# Minibinder substitutions against a Cytophagales DUF306 domain-containing protein

Target, a DUF306 domain-containing protein from Cytophagales: MIYKALLICLLMPILRIDSCTKVEIQAADNSSTQILGKWVLKHRFLGDAIDTPCGYAVTNARDITLEIADNTESADAKVLRMTGNSAVNMYFGDLTITGFDEKTGIGTMKISTLGSTKMAGPPELMECETNYFNMLNESAEFRIQEGQLQVGRFKKDTTPSRDGGTYFIYEKAK

Starting minibinder: QEVDYEFINSGGLNPEEQYETALRRFVRMYQAKLANIESDEDEEDIEVLEDVIETVQRDLAEYRAEQARQ

Predicted complex (target, then binder):
């Protein structure tokens, strides 16, 4: 591929150098790049219980979605583009991967410059959306587990046993 | 349809700059999203995104025109 102009090879073909370099870059980020794609929120884990995205009593919620994609405008490949639909509004922001532990499969992240449209909706959906944005904005950890993207704060040995973490559970969109 | 915009987390942006910045970022990020959709998605989603992006672009142009009068 021509965008691999720095291929490493014994015969000085830049294509070989670029190919090797690209492979090493991809290998270094392979596990964390599994978060790329389109995701649909299925559940919230709230310490000791699983709930629906907007709560059991809310029956009129649309799917809450999250798309994570490469940000071609950023010179830092760790800064990703985040977009999606919340309960009422459309949203956007930066998702920066700050670390990844291959032993546990847990990555660290930061969401910044999170913004949205500001349309009014039913009170229960506005409350759901506020809770979604607050929890999303506070999220610092992610993992891919059993085909699910989980984002939030995971259980630690130092947290009380009744606190199993607080995180979103997404599944890959079609 | 009235669409307003805000930051939930402004990253320390000056409040006076937040409105225009939110509109610019919306347009850029959703134009990038639309470009990806051409390979995967249905036409109704594309039309909705195109309409929203156009609305935000118009609001941005109107805001800039008002700022230029000051």
């Amino acid at each position: 591929m021509i965008y691999k102009a720095l291929l490493i090879c014994l015969l000085m073909p830049i294509l070989r150098i670029d190919s090797c370099t690209k492979v090493e870059i991809q290998a270094a980020d392979n596990s964390s790049t599994q978060i790329l794609g389109k995701w649909v929120l299925k559940h919230r884990f709230l310490g000791d219980a699983i709930d629906t995205p907007c709560g059991y009593a809310v029956t009129n919620a649309r799917d809450i979605t999250l798309e994570i994609a490469d940000n071609t405008e950023s010179a830092d490949a760790k800064v990703l583009r985040m977009t999606g639909n919340s309960a009422v509004n459309m949203y956007f922001g930066d998702l920066t991967i700050t670390g990844f532990d291959e032993k546990t499969g847990i990555g660290t992240m930061k969401i910044s410059t999170l913004g949205s449209t500001k349309m009014a909706g039913p009170p229960e959906l506005m409350e759901c959306e506020t809770n979604y944005f607050n929890m999303l904005n506070e999220s610092a950890e992610f993992r891919i587990q059993e085909g699910q993207l989980q984002v939030g704060r995971f259980k630690k040995d130092t947290t009380p046993s009744r606190d199993g973490g607080t995180y979103f559970i997404y599944e890959k969109a079609k | 349809q009235e669409v307003d915009y805000e930051f939930i987390n402004s990253g320390g942006l000056n409040p006076e700059e937040q409105y225009e910045t939110a509109l610019r970022r919306f347009v850029r990020m959703y134009q990038a999203k639309l470009a990806n959709i051409e390979s995967d998605e249905d036409e109704e989603d594309i039309e909705v995104l195109e309409d929203v992006i156009e609305t935000v672009q118009r609001d941005l142009a109107e805001y800039r025109a008002e700022q230029a009068r000051q």

All structures and binding effects here are model predictions, and experiments might show otherwise.

## 1. Strand and first helix

Problem: Binder Tyr5 rests on target Thr117, and Phe7 on target Phe92 and Thr113. Asn9 hydrogen-bonds to target Ile111, Thr113, Leu114 and Asn137, and Lys33 to target Thr83, also pairing with its Glu67. What does Tyr5→Lys/Phe7→Arg/Asn9→Met/Lys33→Phe do?

Solution: It is predicted to weaken binding greatly, leaving no reliable pose. Losing aromatic packing and polar bonds together is probably too much. The starting design remains the template.

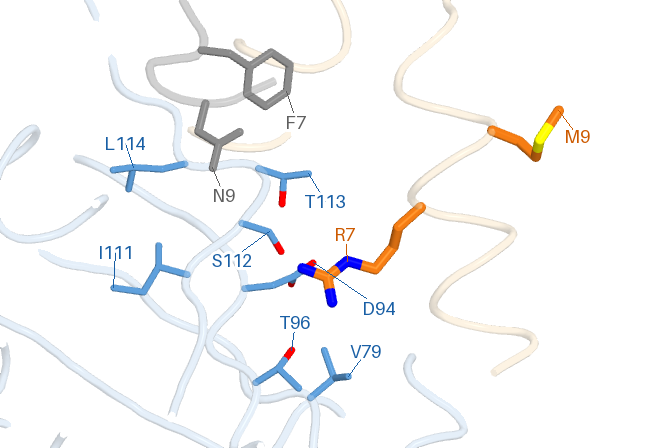
Asn9→Met and Phe7→Arg overlaid on the template's pose near target Asp94 and Ile111–Leu114, with old side chains gray, new ones orange and target residues blue. Only one of the repeated predictions is pictured each time, with dashes for its possible hydrogen bonds; the text counts only contacts that most of the models share.

## 2. Positions 8, 9 and 32

Problem: Beside Asn9's hydrogen bonds, binder Ile8 packs against target Leu114, Gly115 and Phe133, while Ala32 meets target Arg81. How does Ile8→Gln/Asn9→Phe/Ala32→Leu fare?

Solution: This mutant is predicted to weaken binding. Gln8 bonds to target Ser116, Phe9 lies on target Phe92 and Gly115, and Leu32 loses contact. The strand pairing slips by two residues, apparently into a poorer fit.

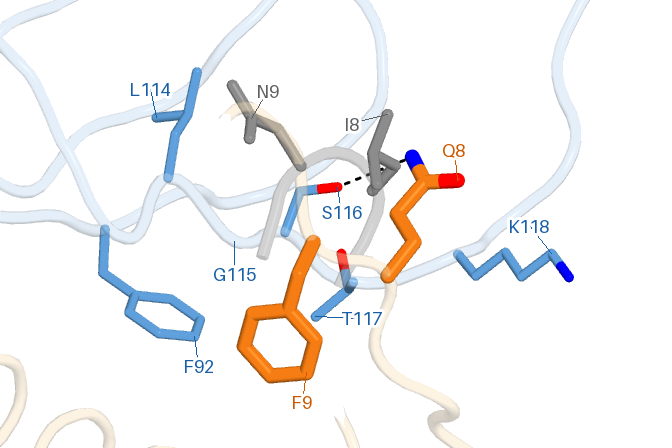
Asn9→Phe and Ile8→Gln near target Phe92 and Leu114–Lys118, with the template overlaid on the new pose.

## 3. Position 30

Problem: Binder Tyr30, in the first helix, covers target Thr83, Met90 and Tyr91 and bonds to the target backbone at Gly84 and Tyr91. What follows from Tyr30→Pro?

Solution: The change is predicted to weaken binding. Pro30 makes no lasting contact, and the pose shifts. Proline lacks a backbone NH, so it may also distort the helix.

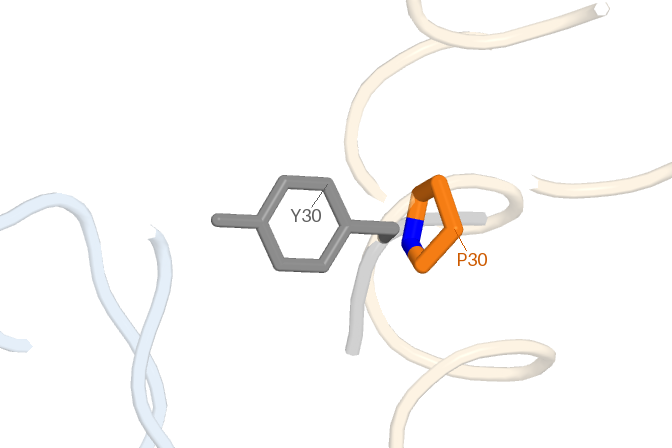
Tyr30→Pro with the template overlaid on the new pose and no target residue close enough to draw.

## 4. Position 29

Problem: Binder Met29 lies against target Arg81, Phe92 and Gly93. What is the effect of Met29→Arg?

Solution: It is predicted to weaken binding. Arg29 bonds to the target's Gly93 backbone and gains a salt bridge to its Asp94, but binder Arg25 loses that same bridge. Position 29 also leaves target Phe92, so hydrophobic packing seems to be spent for no extra charge pair.

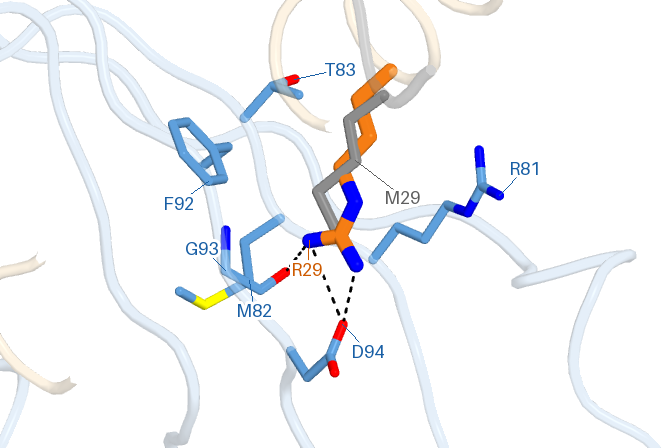
Met29→Arg among target Arg81, Phe92, Gly93 and Asp94.

## 5. Position 28

Problem: Binder Arg28 forms a salt bridge with target Glu73. What happens with Arg28→Tyr?

Solution: The substitution is predicted to strengthen binding, and this mutant becomes the template. Tyr28 packs against target Arg81 and Thr83, and in the shifted pose binder Arg24 takes over target Glu73. The ring may thus add packing without sacrificing a charge pair.

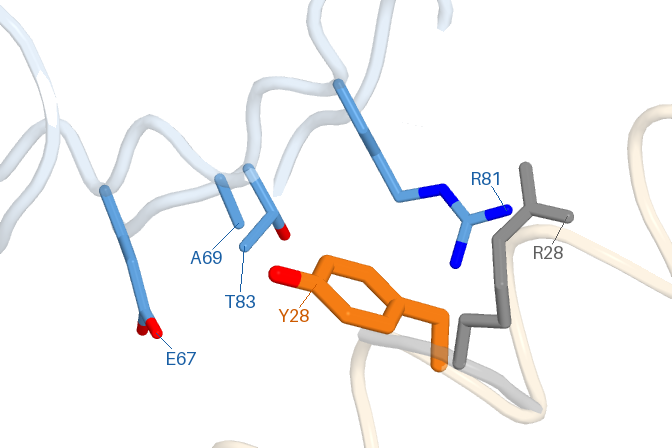
Arg28→Tyr near target Arg81 and Thr83, with the earlier binder overlaid on the new pose.

## 6. Position 22

Problem: Binder Ala22, in the first helix, only grazes target Phe92. How does Ala22→Leu affect the complex?

Solution: Here it is predicted to weaken binding sharply, and no dependable pose emerges. Leucine would ordinarily suit an aromatic neighbor, and the contacts do not explain the result.

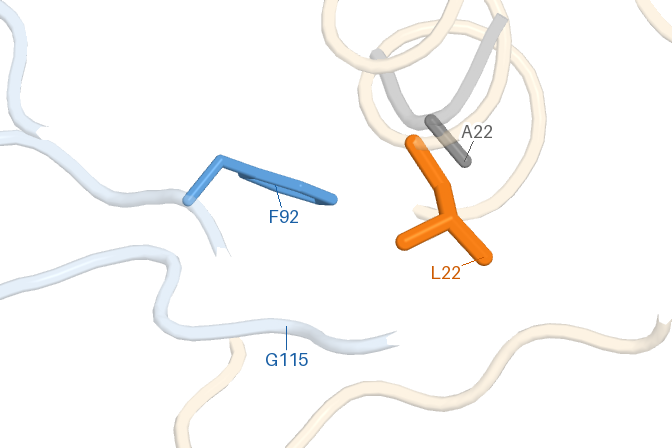
Ala22→Leu beside target Phe92 and Gly115.

## 7. Positions 4, 10, 22 and 28

Problem: Binder Asp4 lies against target Lys118, and Tyr28 against target Arg81 and Thr83. Ser10 and Ala22 brush target Thr113 and Phe92, respectively. What does Asp4→Gly/Ser10→Asn/Ala22→Leu/Tyr28→Gln do?

Solution: The combination is predicted to weaken binding. Gly4 pairs with the target's Lys118 backbone, Leu22 packs against its Phe92, Gln28 bonds to its Glu73, and Asn10 stays peripheral. Packing lost at binder Phe7, Leu13 and Arg25 may outweigh these gains.

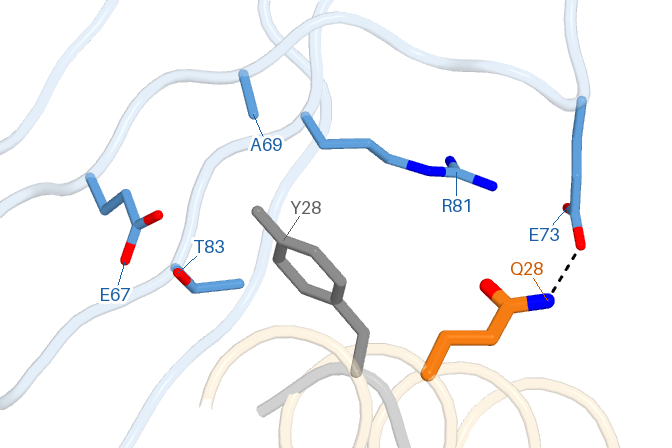
Tyr28→Gln near target Glu73, Arg81 and Thr83.

## 8. Positions 5, 6 and 25

Problem: Binder Tyr5 skims target Ser116–Lys118, and Glu6 pairs with the target's Ser116 backbone. Arg25 engages target Phe92, Gly93 and Thr113 and forms a salt bridge with its Asp94. How does Tyr5→His/Glu6→Gln/Arg25→Ile fare?

Solution: It is predicted to weaken binding severely, with no trustworthy pose. Isoleucine cannot supply arginine's charge or side-chain hydrogen bonds, a plausible cause, though not isolated here.

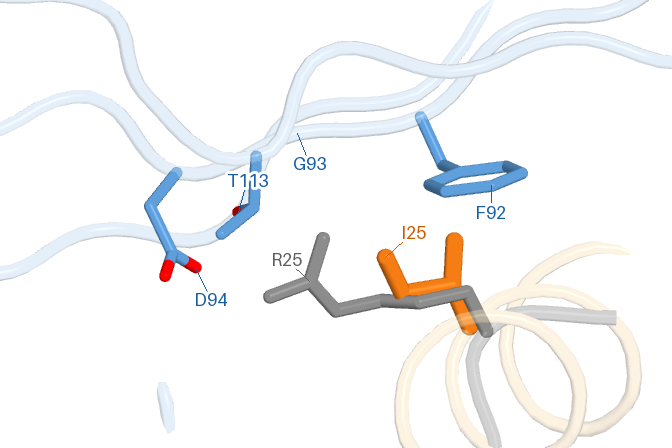
Arg25→Ile overlaid on the template's pose near target Phe92, Asp94 and Thr113.

## 9. Positions 4, 5, 7 and 24

Problem: Binder Asp4 and Tyr5 sit by target Lys118, Phe7 contacts target Phe92, Thr113 and Gly115, and Arg24 pairs with target Glu73. What comes of Asp4→Ser/Tyr5→Trp/Phe7→Leu/Arg24→Ser?

Solution: This mutant is predicted to weaken binding greatly. Leu7 keeps only target Thr113, Ser4 grazes target Ser116, and Trp5 and Ser24 make no stable contact. The missing ring at position 7 and the lost salt bridge may both matter.

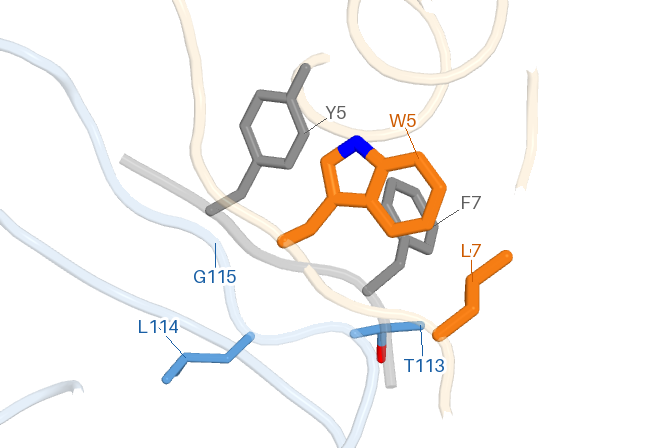
Phe7→Leu and Tyr5→Trp near target Thr113–Gly115, with the template overlaid on the new pose.

## 10. Position 10

Problem: Binder Ser10, in a loop, has only slight contact with target Thr113. What does Ser10→Asn do alone?

Solution: It is predicted to leave binding essentially unchanged, so the template stays. Asn10 is equally peripheral, which probably explains the tolerance, although binder Asn36 gains a hydrogen bond to target Glu67.

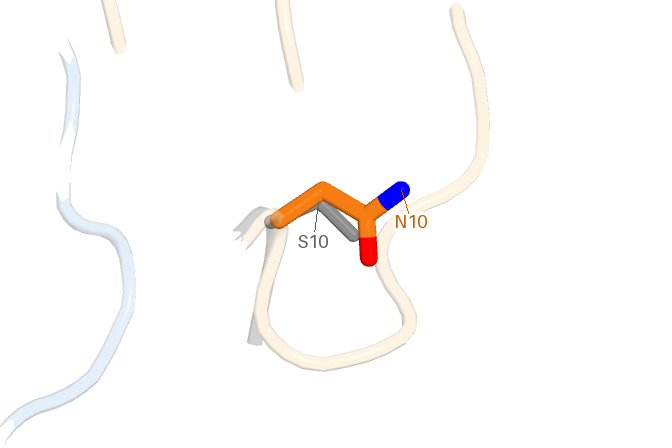
Ser10→Asn, with no target residue close enough to draw.

## 11. Along the first helix

Problem: Binder Arg24 and Arg25 pair with target Glu73 and Asp94, Tyr30 rests on target Met90, and Ala32 brushes target Glu67. What follows from Arg24→Gln/Arg25→Lys/Tyr30→Pro/Ala32→Ser?

Solution: The set is predicted to weaken binding heavily, and no convincing pose remains. Proline was already unfavorable alone, and lysine, though still positive, may not reproduce arginine's several hydrogen bonds.

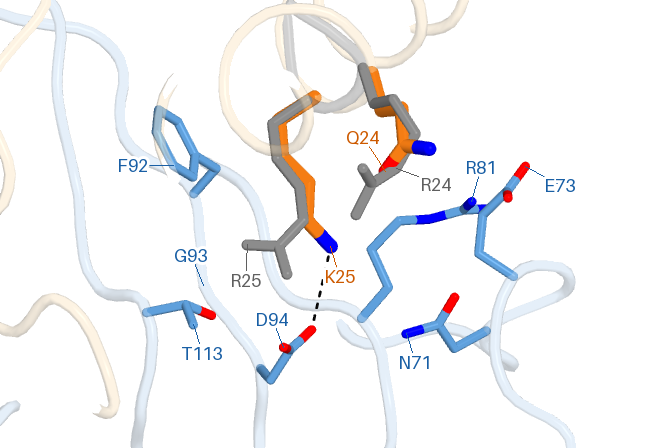
Arg25→Lys and Arg24→Gln near target Glu73, Phe92, Asp94 and Thr113.

## 12. Positions 8, 9, 22 and 30

Problem: Binder Ile8 packs against target Leu114 and Phe133, and Asn9 bonds to target Ile111, Thr113, Leu114 and Asn137. Ala22 grazes target Phe92, and Tyr30 meets target Met90. What does Ile8→Ser/Asn9→Val/Ala22→Trp/Tyr30→Trp do?

Solution: It is predicted to weaken binding greatly, without a reliable pose. Serine offers little hydrophobic surface and valine no side-chain hydrogen bonds, while the tryptophans may crowd the interface.

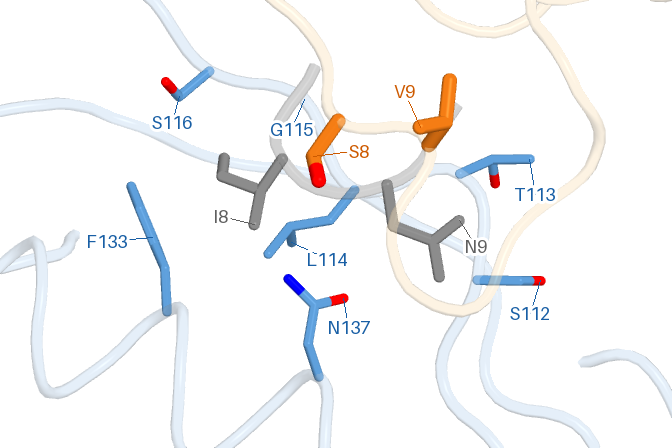
Ile8→Ser and Asn9→Val near target Leu114, Phe133 and Asn137.

## 13. Strand and both helices

Problem: Binder Asp4 touches target Lys118, Tyr28 lies on target Arg81 and Thr83, Lys33 skims target Met90, and Glu47 has no stable partner. How does Asp4→Gly/Tyr28→Gln/Lys33→Arg/Glu47→Arg fare?

Solution: It is predicted to strengthen binding and becomes the template. Gly4 bonds to the target's Lys118 backbone and Gln28 to its Glu73, while neither new arginine holds a contact. Mutant 7 gained the same two bonds yet lost ground, so they alone cannot explain this.

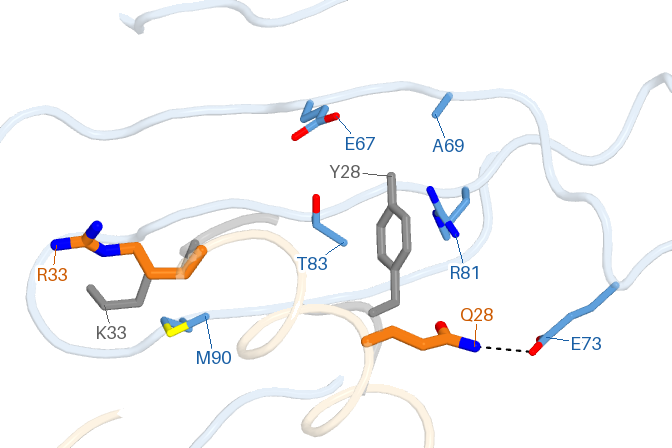
Tyr28→Gln and Lys33→Arg near target Glu73, Arg81, Thr83 and Met90.

## 14. Positions 22, 27 and 45

Problem: Binder Ala22 still grazes target Phe92, while Val27 and, in the second helix, Asp45 make no lasting contact. What happens with Ala22→Leu/Val27→Thr/Asp45→Asn?

Solution: This mutant is predicted to strengthen binding greatly and is the new template. Leu22 packs against target Phe92 and Asn45 against target Met90, while Thr27 has no steady partner. An uncharged side chain may sit more easily beside methionine, but no substitution can be credited alone. Given mutants 6 and 7, leucine's effect appears to depend on context.

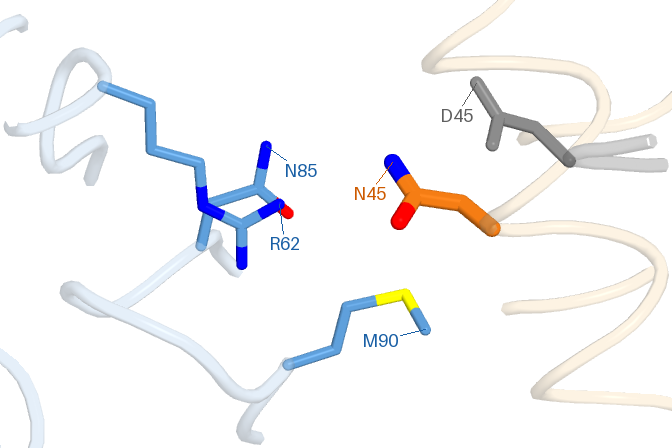
Asp45→Asn near target Arg62, Asn85 and Met90, with the earlier binder overlaid on the new pose.

## 15. Positions 4, 5 and 52

Problem: Binder Gly4 pairs with the target's Lys118 backbone, Tyr5 skims target Ser116–Lys118, and Val52 rests on target Thr117. What does Gly4→Tyr/Tyr5→Ser/Val52→Glu do?

Solution: It is predicted to weaken binding. Glu52 keeps target Thr117 and bonds to the target's Lys118 backbone, but Tyr4 loses contact and Ser5 hardly engages. Binder Val3 and Phe7 also lose packing, suggesting a looser strand.

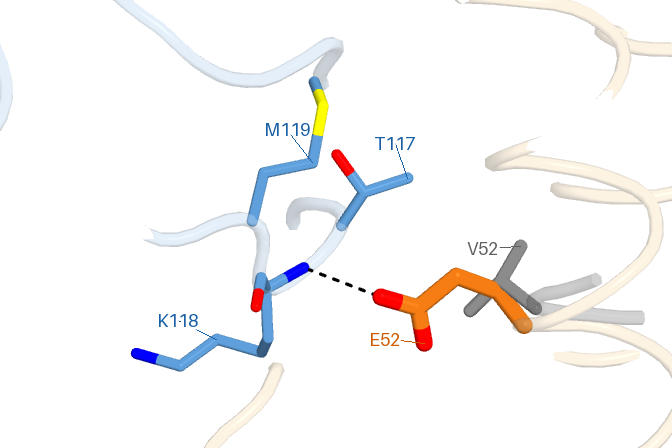
Val52→Glu beside target Thr117, Lys118 and Met119.

## 16. Positions 5, 9, 13 and 24

Problem: Binder Asn9 bonds to target Ile111, Thr113, Leu114 and Asn137, and Arg24 pairs with target Glu73. Tyr5 and Leu13 brush target Ser116–Lys118 and Thr113, respectively. How does Tyr5→Gln/Asn9→Thr/Leu13→Gln/Arg24→His fare?

Solution: The mutant is predicted to weaken binding. Thr9 bonds only to target Leu114, and His24 replaces the salt bridge with a hydrogen bond. Gln5 stays marginal and Gln13 loses contact. Threonine may be too short to maintain asparagine's network.

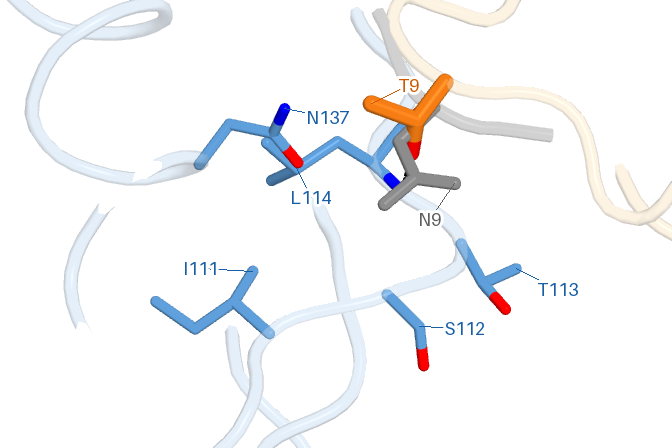
Asn9→Thr among target Ile111–Leu114 and Asn137.

## The resulting design

Mutant 14 is the best overall, carrying Asp4→Gly/Ala22→Leu/Val27→Thr/Arg28→Gln/Lys33→Arg/Asp45→Asn/Glu47→Arg, and is predicted to bind far more strongly than the starting design.

Its sequence: QEVGYEFINSGGLNPEEQYETLLRRFTQMYQARLANIESDEDEENIRVLEDVIETVQRDLAEYRAEQARQ

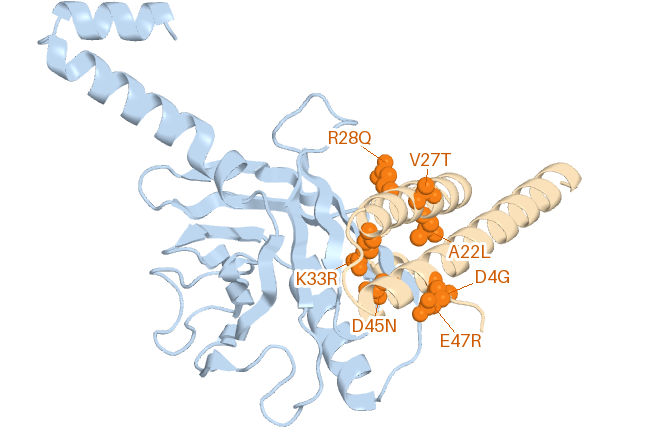
The final complex, with the target pale blue, the binder pale orange and side chains that differ from the start as orange spheres.

## What this target wants

The predictions favor a binder strand paired with target Thr113–Lys118. It carries an aromatic Phe7 over target Phe92, a hydrophobic Ile8 against target Leu114 and Phe133, and an Asn9 that bonds to target Ile111 and Asn137.

On the first helix, they favor hydrophobic Phe26 and Met29 around target Phe92, joined by Leu22 in the final context. Positive Arg24 and Arg25 pair with target Glu73 and Asp94, and position 28 can use either tyrosine packing or glutamine hydrogen bonds. The second helix covers target Met90 and Thr117 with uncharged Asn45, Val48, Leu49 and Val52.

The predictions disfavor proline at binder position 30 and arginine at 29. Every mutant replacing Phe7, Ile8, Asn9, Arg24 or Arg25 also has weaker predicted binding, although none of these residues was changed alone.